Interviewer: The target is a MoaD/ThiS family protein from a Thermoprotei archaeon: MIVNDSSMRLYVRFYARIKEEMGREAVNLNVKGSAMNIIDLLRILSKDKKMRKGTLIDYYLQGKLLIAVNEEIIRRNEEGKLILKDGDIIDIMPLPSGG

The starting binder is a nanobody, numbered sequentially along its chain: QVQLVESGGGLVQAGASLRLSCAASGSISSSSILYMGWYRQAPGKQRELVAAINTVFGTINYADSVKGRFTISRDRAKNMVYLQMNSLKPEDTAVYYCNFELIYSSGGPDSWGQGTQVTVSS

This is the structural model for those sequences.
């Protein structure tokens, strides 16, 4: 394994309306720095892309996103606690519509 | 192109059970579906989500008012979705709808079938 000094590679996948708004179904990120959580990731992604009704972090704050890391859904209020690791796969999708 | 038909509703007494079914007419690939869901609308109220299956991770969400009493399930081979409703209460009275949210859809469900009436008498 080749170890990059304090950097990590993240694979982020987008679903449904989020995919359409981001204009792509996935992105590979190389991020430098120490500990990074889900909220940090959302802010990075939001700087690169505006959506019709705001940014990705805005959707999160409105309670409109379901987020999984390595196929495990992250509970509300846990996104700031989970520290991302090199090779993590993140899935971002909308919550089911209320009708 | 695809029509969803709800069935299994009826008039029952409180405490009874009903099983709702949702059939898709036409061809729909299970790989194109993000959510399979049941919704309900009582007279004078907004339609609400009752239960949904996330097809990517298999996780299930229930409305708080039905947790422990209702169970959503599916038959992947037949593209059927079911709602087992136990311990029915008068407040469960509503028209029940199924709907699918597609992975490639730009929004949530935007067209609805006729639904199936569930009436629970005290």

How does it sit?

Designer: The target's tail, Pro94 to Gly99, lies across binder CDR1 and framework residues. CDR2 covers target strands around Ile73 and Met93, while CDR3 makes backbone hydrogen bonds to target Ala16 and Arg17. All structures and outcomes here are computed, with nothing measured in a lab.

Interviewer: That is our initial reference. In CDR3, Ser106 grazes target Arg17 and Glu20, and Gly108 grazes target Ser97. Is binding predicted to be better with p.Ser106His + p.Gly108Asn?

Designer: No, worse. The candidate cannot be placed reliably, and such light original contacts don't explain why.

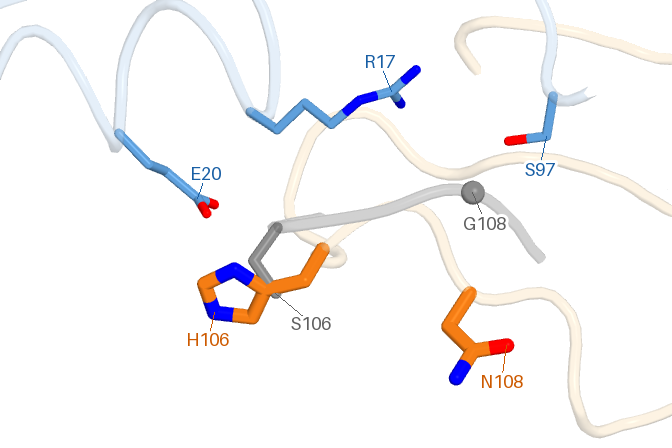
Replacements p.Ser106His + p.Gly108Asn near target Arg17, Glu20 and Ser97, with old side chains gray, new ones orange and target residues blue. Dashes in these pictures mark polar contacts in a single prediction; the description keeps to bonds found in a majority of the models.

Interviewer: CDR1's Leu34 rests on target Pro94, and CDR3's Ser105 bonds backbone to backbone with target Arg17. Suppose p.Leu34His + p.Ser105Leu were present. Would the predicted binding be poorer?

Designer: Yes, far poorer, with no dependable pose. Polar histidine may suit the proline ring badly, though either replacement could be responsible.

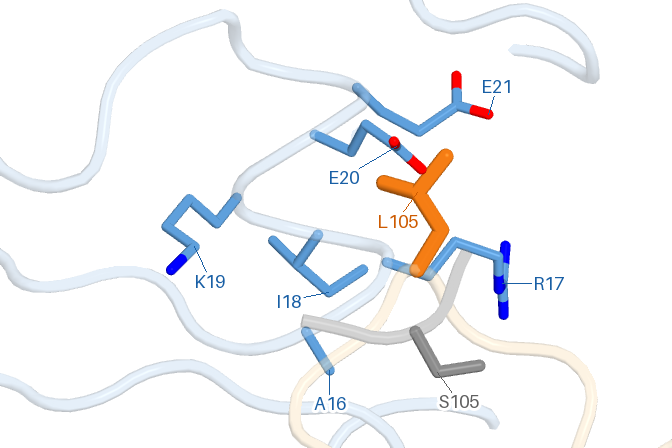
Replacement p.Ser105Leu, overlaid on the reference pose, beside target Ala16 through Glu21.

Interviewer: Take Leu34, against target Pro94, and Ser106, near target Arg17 and Glu20. Is p.Leu34Ile + p.Ser106Gly a predicted upgrade or downgrade?

Designer: A downgrade, and its placement is uncertain. Isoleucine branches closer to the backbone and glycine loosens loops, so either might disturb the fit.

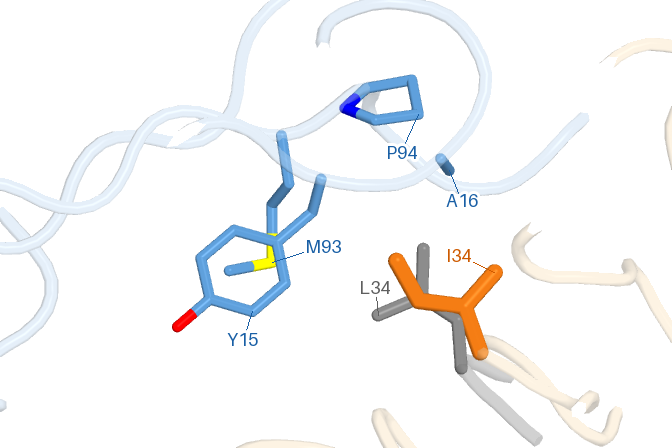
Replacement p.Leu34Ile near target Tyr15, Ala16, Met93 and Pro94.

Interviewer: CDR3's Tyr104 leans on target Lys19, beside Ser105's backbone bond to target Arg17. How does p.Tyr104His + p.Ser105Arg look for predicted binding?

Designer: Promising: it improves, and this becomes the reference. His104 hydrogen-bonds to target Lys19, while Arg105 only brushes target Ala16, Arg17 and Glu20. Binder Ser106 now engages target Arg17 and Glu20, and binder Leu34 reaches target Met93. The loop may settle better against the helix, but neither replacement earns sole credit.

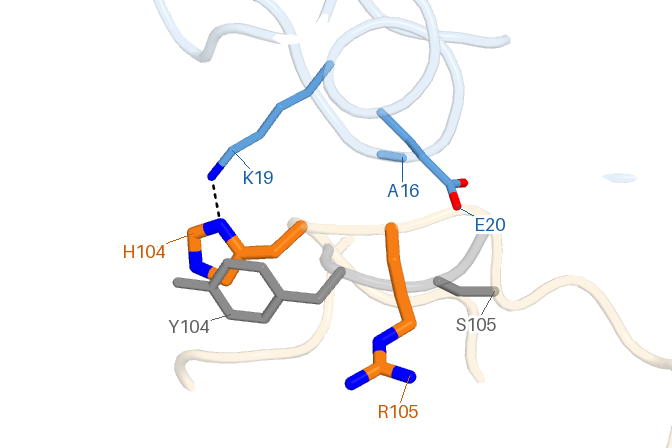
Replacements p.Tyr104His + p.Ser105Arg near target Ala16, Lys19 and Glu20.

Interviewer: CDR2's Asn61 just reaches target Pro96. Is p.Asn61Asp predicted to bind more strongly or weakly than the reference?

Designer: Much more weakly, without a trustworthy pose. The shape hardly changes, so the likely cost is a negative charge beside a nonpolar ring.

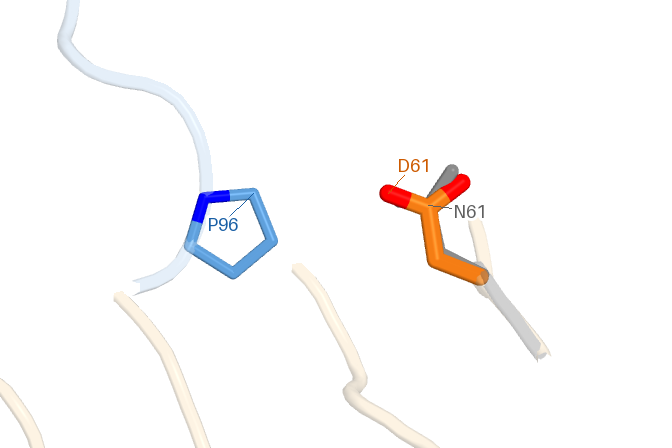
Replacement p.Asn61Asp, overlaid on the reference pose, beside target Pro96.

Interviewer: Ser106 now contacts target Arg17 and hydrogen-bonds to target Glu20 through backbone and side chain. Is predicted binding better with p.Ser106Thr?

Designer: No, worse. Threonine touches both residues but loses the hydrogen bonds, and binder Leu34 leaves target Met93. The extra methyl probably spoils the bonding geometry.

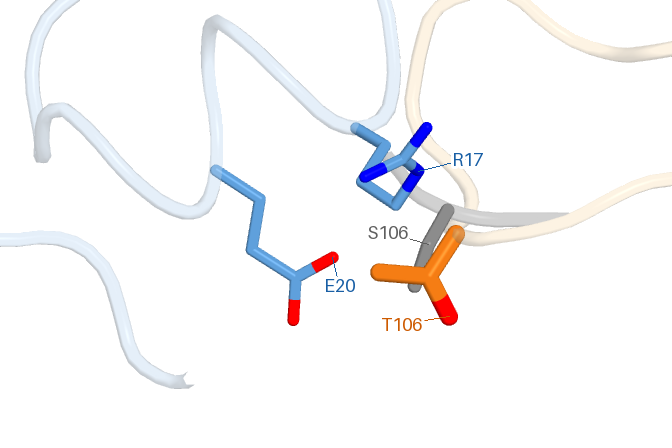
Replacement p.Ser106Thr beside target Arg17 and Glu20.

Interviewer: CDR1's Tyr35 hydrogen-bonds to target Pro94's backbone and lies against Leu95 and Pro96. CDR3's Ile103 contacts target Tyr15 and pairs backbones with Ala16. Would p.Tyr35Asn + p.Ile103Pro make a poorer predicted binder?

Designer: Yes, a far poorer one, with no convincing placement. Asparagine lacks tyrosine's reach and proline has no backbone NH to donate, so both anchors may suffer.

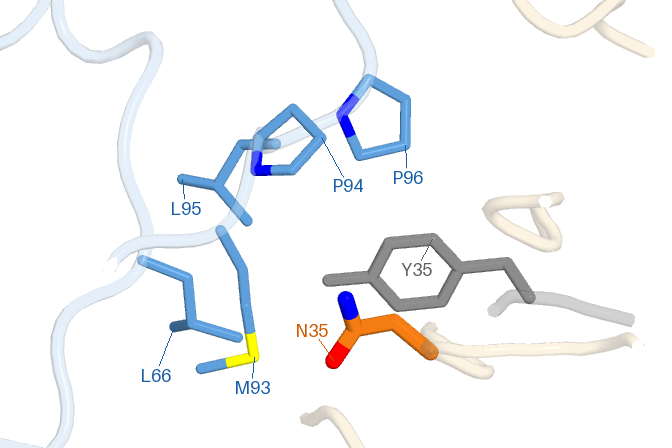
Replacement p.Tyr35Asn near target Leu66 and Met93 through Pro96.

Interviewer: Leu34 covers target Met93 and Pro94, while Tyr35 holds target Pro94 through Pro96. For predicted binding, is p.Leu34Arg + p.Tyr35Glu an upgrade or a downgrade?

Designer: A steep downgrade, and the pose is unresolved. Charged groups shed water reluctantly, which probably makes them poor partners for this greasy stretch.

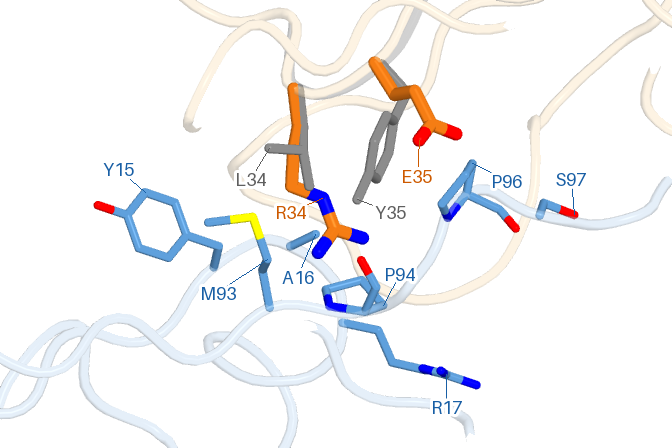
Replacements p.Leu34Arg + p.Tyr35Glu, overlaid on the reference pose, near target Tyr15, Met93, Pro94 and Pro96.

Interviewer: Ile103 meets target Tyr15 and Ala16, and CDR3's Pro109 skims target Ser97. How does p.Ile103Leu + p.Pro109Lys look in the predictions?

Designer: Poor; binding deteriorates. Leu103 keeps isoleucine's contacts, but Lys109 finds no stable partner and binder Ser106 loses target Arg17. Removing proline may relax the loop, though neither change is isolated.

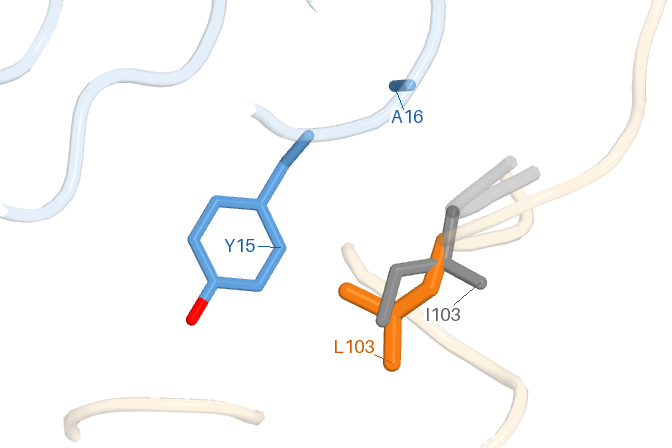
Replacement p.Ile103Leu beside target Tyr15 and Ala16.

Interviewer: With Tyr35 bonded to target Pro94 and touching Leu95 and Pro96, is p.Tyr35Gln alone a stronger or weaker predicted binder?

Designer: Far weaker, with no reliable docking. Glutamine can donate a hydrogen bond, but presumably cannot substitute for the ring's flat surface.

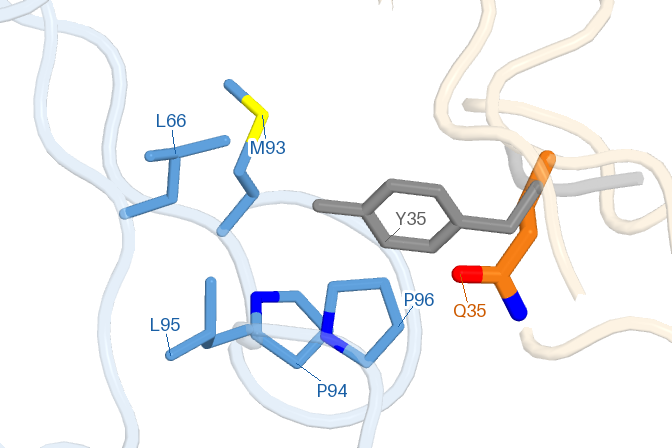
Replacement p.Tyr35Gln near target Leu66 and Met93 through Pro96.

Interviewer: Next to Tyr35's hold on target Pro94 through Pro96, CDR3's Glu101 touches target Ser97 and bonds to its backbone. Is binding expected to be better with p.Tyr35Trp + p.Glu101Arg?

Designer: No, much worse, and no clear pose emerges. Tryptophan is bulkier and lacks the hydroxyl, while arginine swaps an acceptor for a donor. Either could unseat the tail.

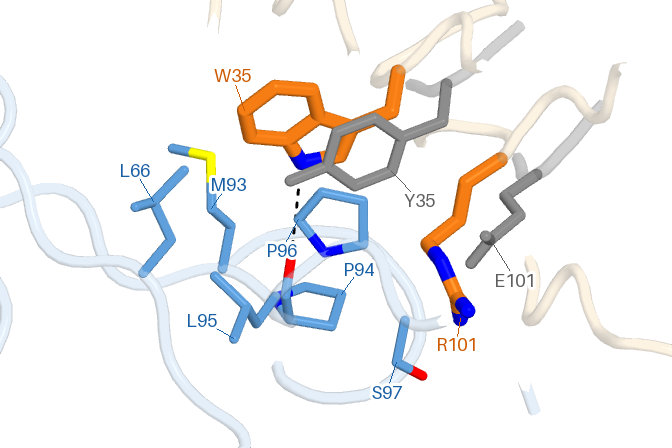
Replacements p.Tyr35Trp + p.Glu101Arg near target Leu66 and Met93 through Ser97.

Interviewer: Arg105 lightly meets target Ala16, Arg17 and Glu20. Suppose p.Arg105Met were present. Would predicted binding be poorer?

Designer: No, about as good as before, so arginine stays. Met105 pairs backbones with target Arg17, while binder His104 loses its bond to target Lys19. The positive charge at 105 seems dispensable.

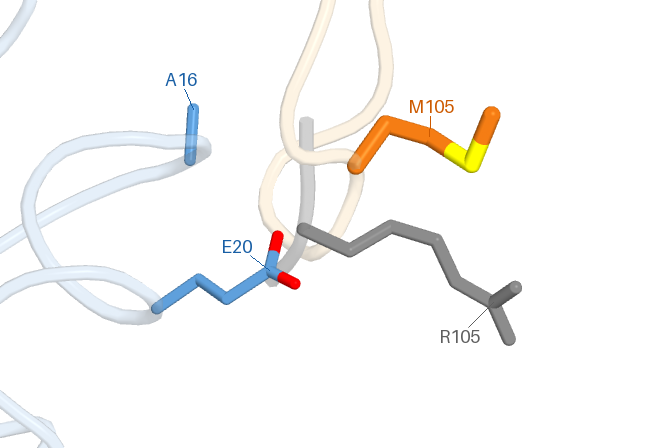
Replacement p.Arg105Met near target Ala16 and Glu20.

Interviewer: Asn61 grazes target Pro96, and Gly108 has no lasting contact. Is p.Asn61Phe + p.Gly108Leu a predicted upgrade or downgrade?

Designer: An upgrade, and the new reference. Phe61 lies against target Leu66, Leu95 and Pro96, and Leu108 against target Ser97 and Gly99. Binder His104 loses its bond to target Lys19, and binder Trp112 leaves target Gly99. Added nonpolar coverage of the tail probably outweighs those losses, though the replacements' shares are unknown.

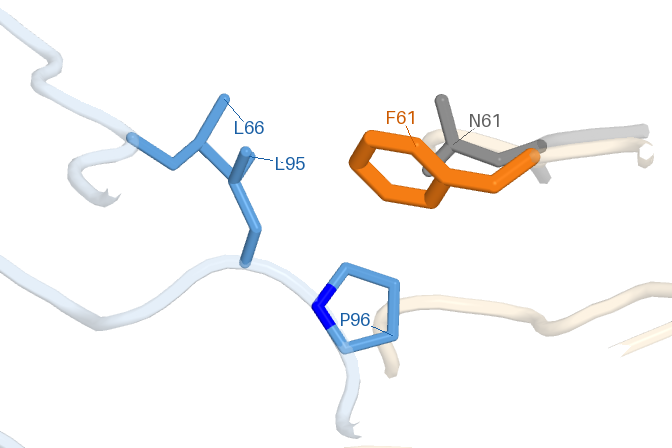
Replacement p.Asn61Phe beside target Leu66, Leu95 and Pro96.

Interviewer: Tyr35 still holds target Pro94 through Pro96, and CDR3's Gly107 brushes target Ser97. How does p.Tyr35His + p.Gly107Pro look for modelled binding?

Designer: Poor; it deteriorates. His35 retains only target Pro96, and Pro107 makes no consistent contact. In the binder framework, Leu49 loses target Gly98, backbone bond included, and Tyr39 shifts from target Gly99 to Ser97. The tail appears to slip.

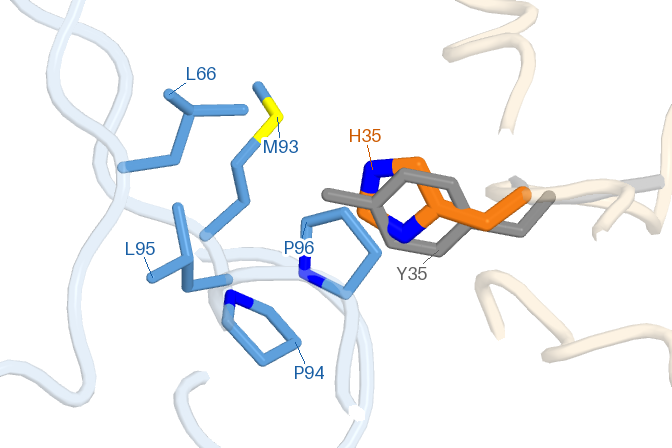
Replacement p.Tyr35His near target Leu66 and Met93 through Pro96.

Interviewer: CDR2's Phe57 sits against target Ala68, Glu71, Ile73, Asp91 and Met93. Is p.Phe57Leu predicted to be stronger or weaker than the reference?

Designer: Stronger, so it is carried forward. Leu57 trades target Asp91 for Leu66 and keeps the rest. A smaller, branched side chain probably nestles better into the hydrophobic part of these strands.

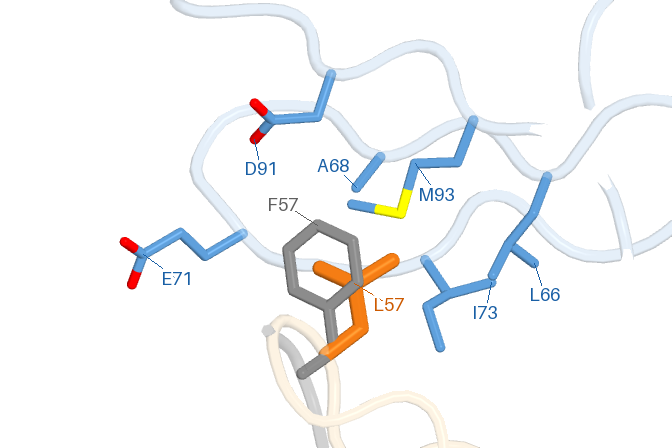
Replacement p.Phe57Leu among target Leu66, Ala68, Glu71, Ile73, Asp91 and Met93.

Interviewer: Leu57 occupies that patch, and Arg105 skims target Ala16, Arg17 and Glu20. Is predicted binding better with p.Leu57Phe + p.Arg105Ser?

Designer: No, worse. Phe57 exchanges target Leu66 for Asp91 again, while Ser105 touches as lightly as arginine. Binder Thr59 loses target Ile73, and binder Leu108 loses target Gly99. The previous candidate points toward phenylalanine, though serine may contribute.

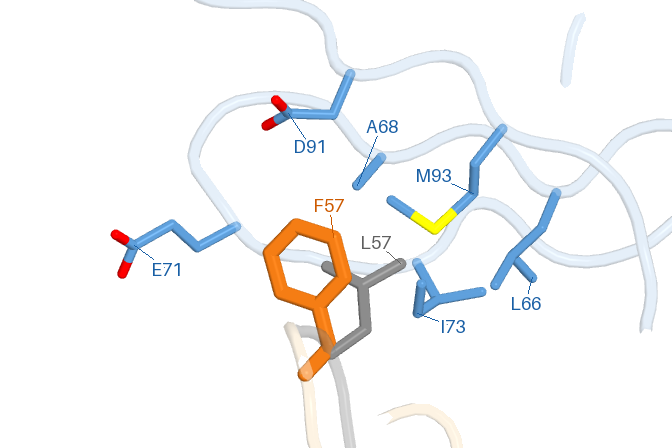
Replacement p.Leu57Phe among target Leu66, Ala68, Glu71, Ile73, Asp91 and Met93.

Interviewer: Tyr35 grips target Pro94 through Pro96, and Leu57 the strands around target Ala68. Would p.Tyr35Met + p.Leu57Trp make a poorer predicted binder?

Designer: Yes, a much poorer one, lacking a credible pose. Methionine offers neither ring nor hydroxyl, and tryptophan may crowd a patch that prefers leucine to phenylalanine.

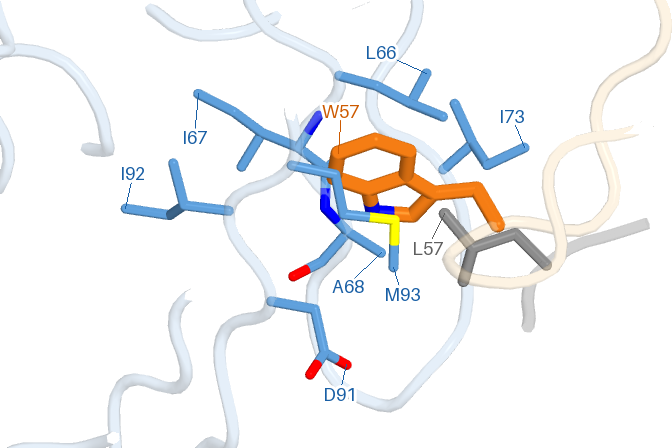
Replacement p.Leu57Trp, overlaid on the reference pose, near target Leu66, Ala68, Ile73 and Met93.

Interviewer: Given Tyr35's bond to target Pro94 and contact with Leu95 and Pro96, is p.Tyr35His alone a predicted upgrade or downgrade?

Designer: A large downgrade. His35 again keeps only target Pro96. Binder Leu34 gains target Met93, but binder Leu49 loses target Gly98 and binder Tyr39 loses target Gly99. Histidine alone thus loosens the tail, probably because it is too short to make tyrosine's hydrogen bond.

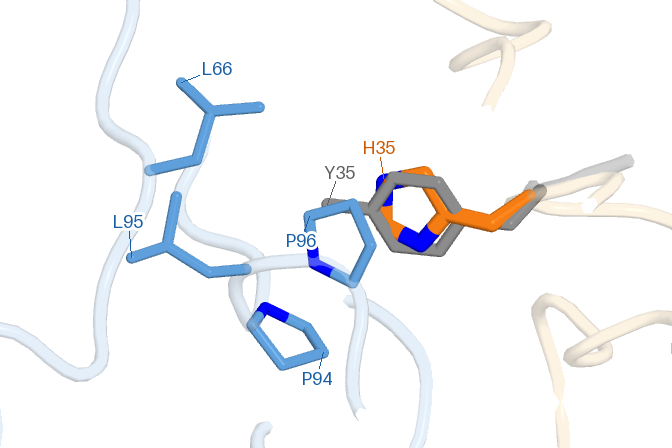
Replacement p.Tyr35His near target Leu66, Pro94, Leu95 and Pro96.

Interviewer: Which design comes out best?

Designer: The one carrying p.Phe57Leu + p.Asn61Phe + p.Tyr104His + p.Ser105Arg + p.Gly108Leu, predicted to bind far better than the start, with a confidently modelled interface: QVQLVESGGGLVQAGASLRLSCAASGSISSSSILYMGWYRQAPGKQRELVAAINTVLGTIFYADSVKGRFTISRDRAKNMVYLQMNSLKPEDTAVYYCNFELIHRSGLPDSWGQGTQVTVSS

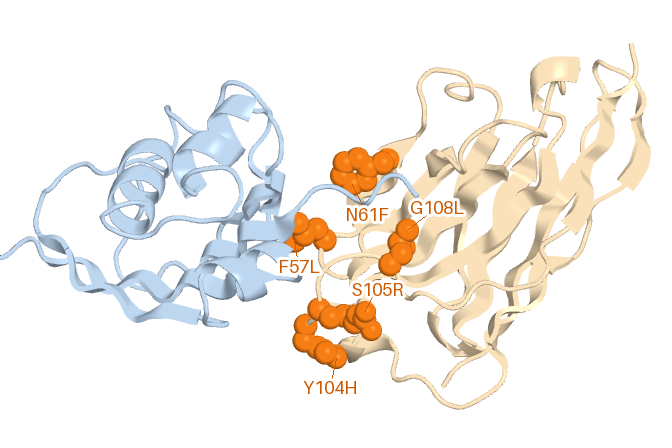
The whole final complex, with the target pale blue, the binder pale orange and side chains that differ from the start as orange spheres.

Interviewer: What does this target want from a binder?

Designer: The predictions favor a firm hold on its tail. Keep binder Tyr35, whose ring and hydroxyl meet target Pro94 through Pro96; every candidate replacing it falls back. Around it, the best design has nonpolar Leu34, Leu49, Phe61 and Leu108, with Glu101 hydrogen-bonding to target Ser97.

On the target's strands, binder position 57 favors leucine over phenylalanine. Along CDR3, the predictions favor preserving Ile103's backbone bond to target Ala16 and a small serine at 106 facing target Glu20, while 105 accepts arginine or methionine. They disfavor aspartate at 61 and threonine at 106. Judging from paired replacements only, charges at 34 and 35, proline at 103 and tryptophan at 57 are also best avoided.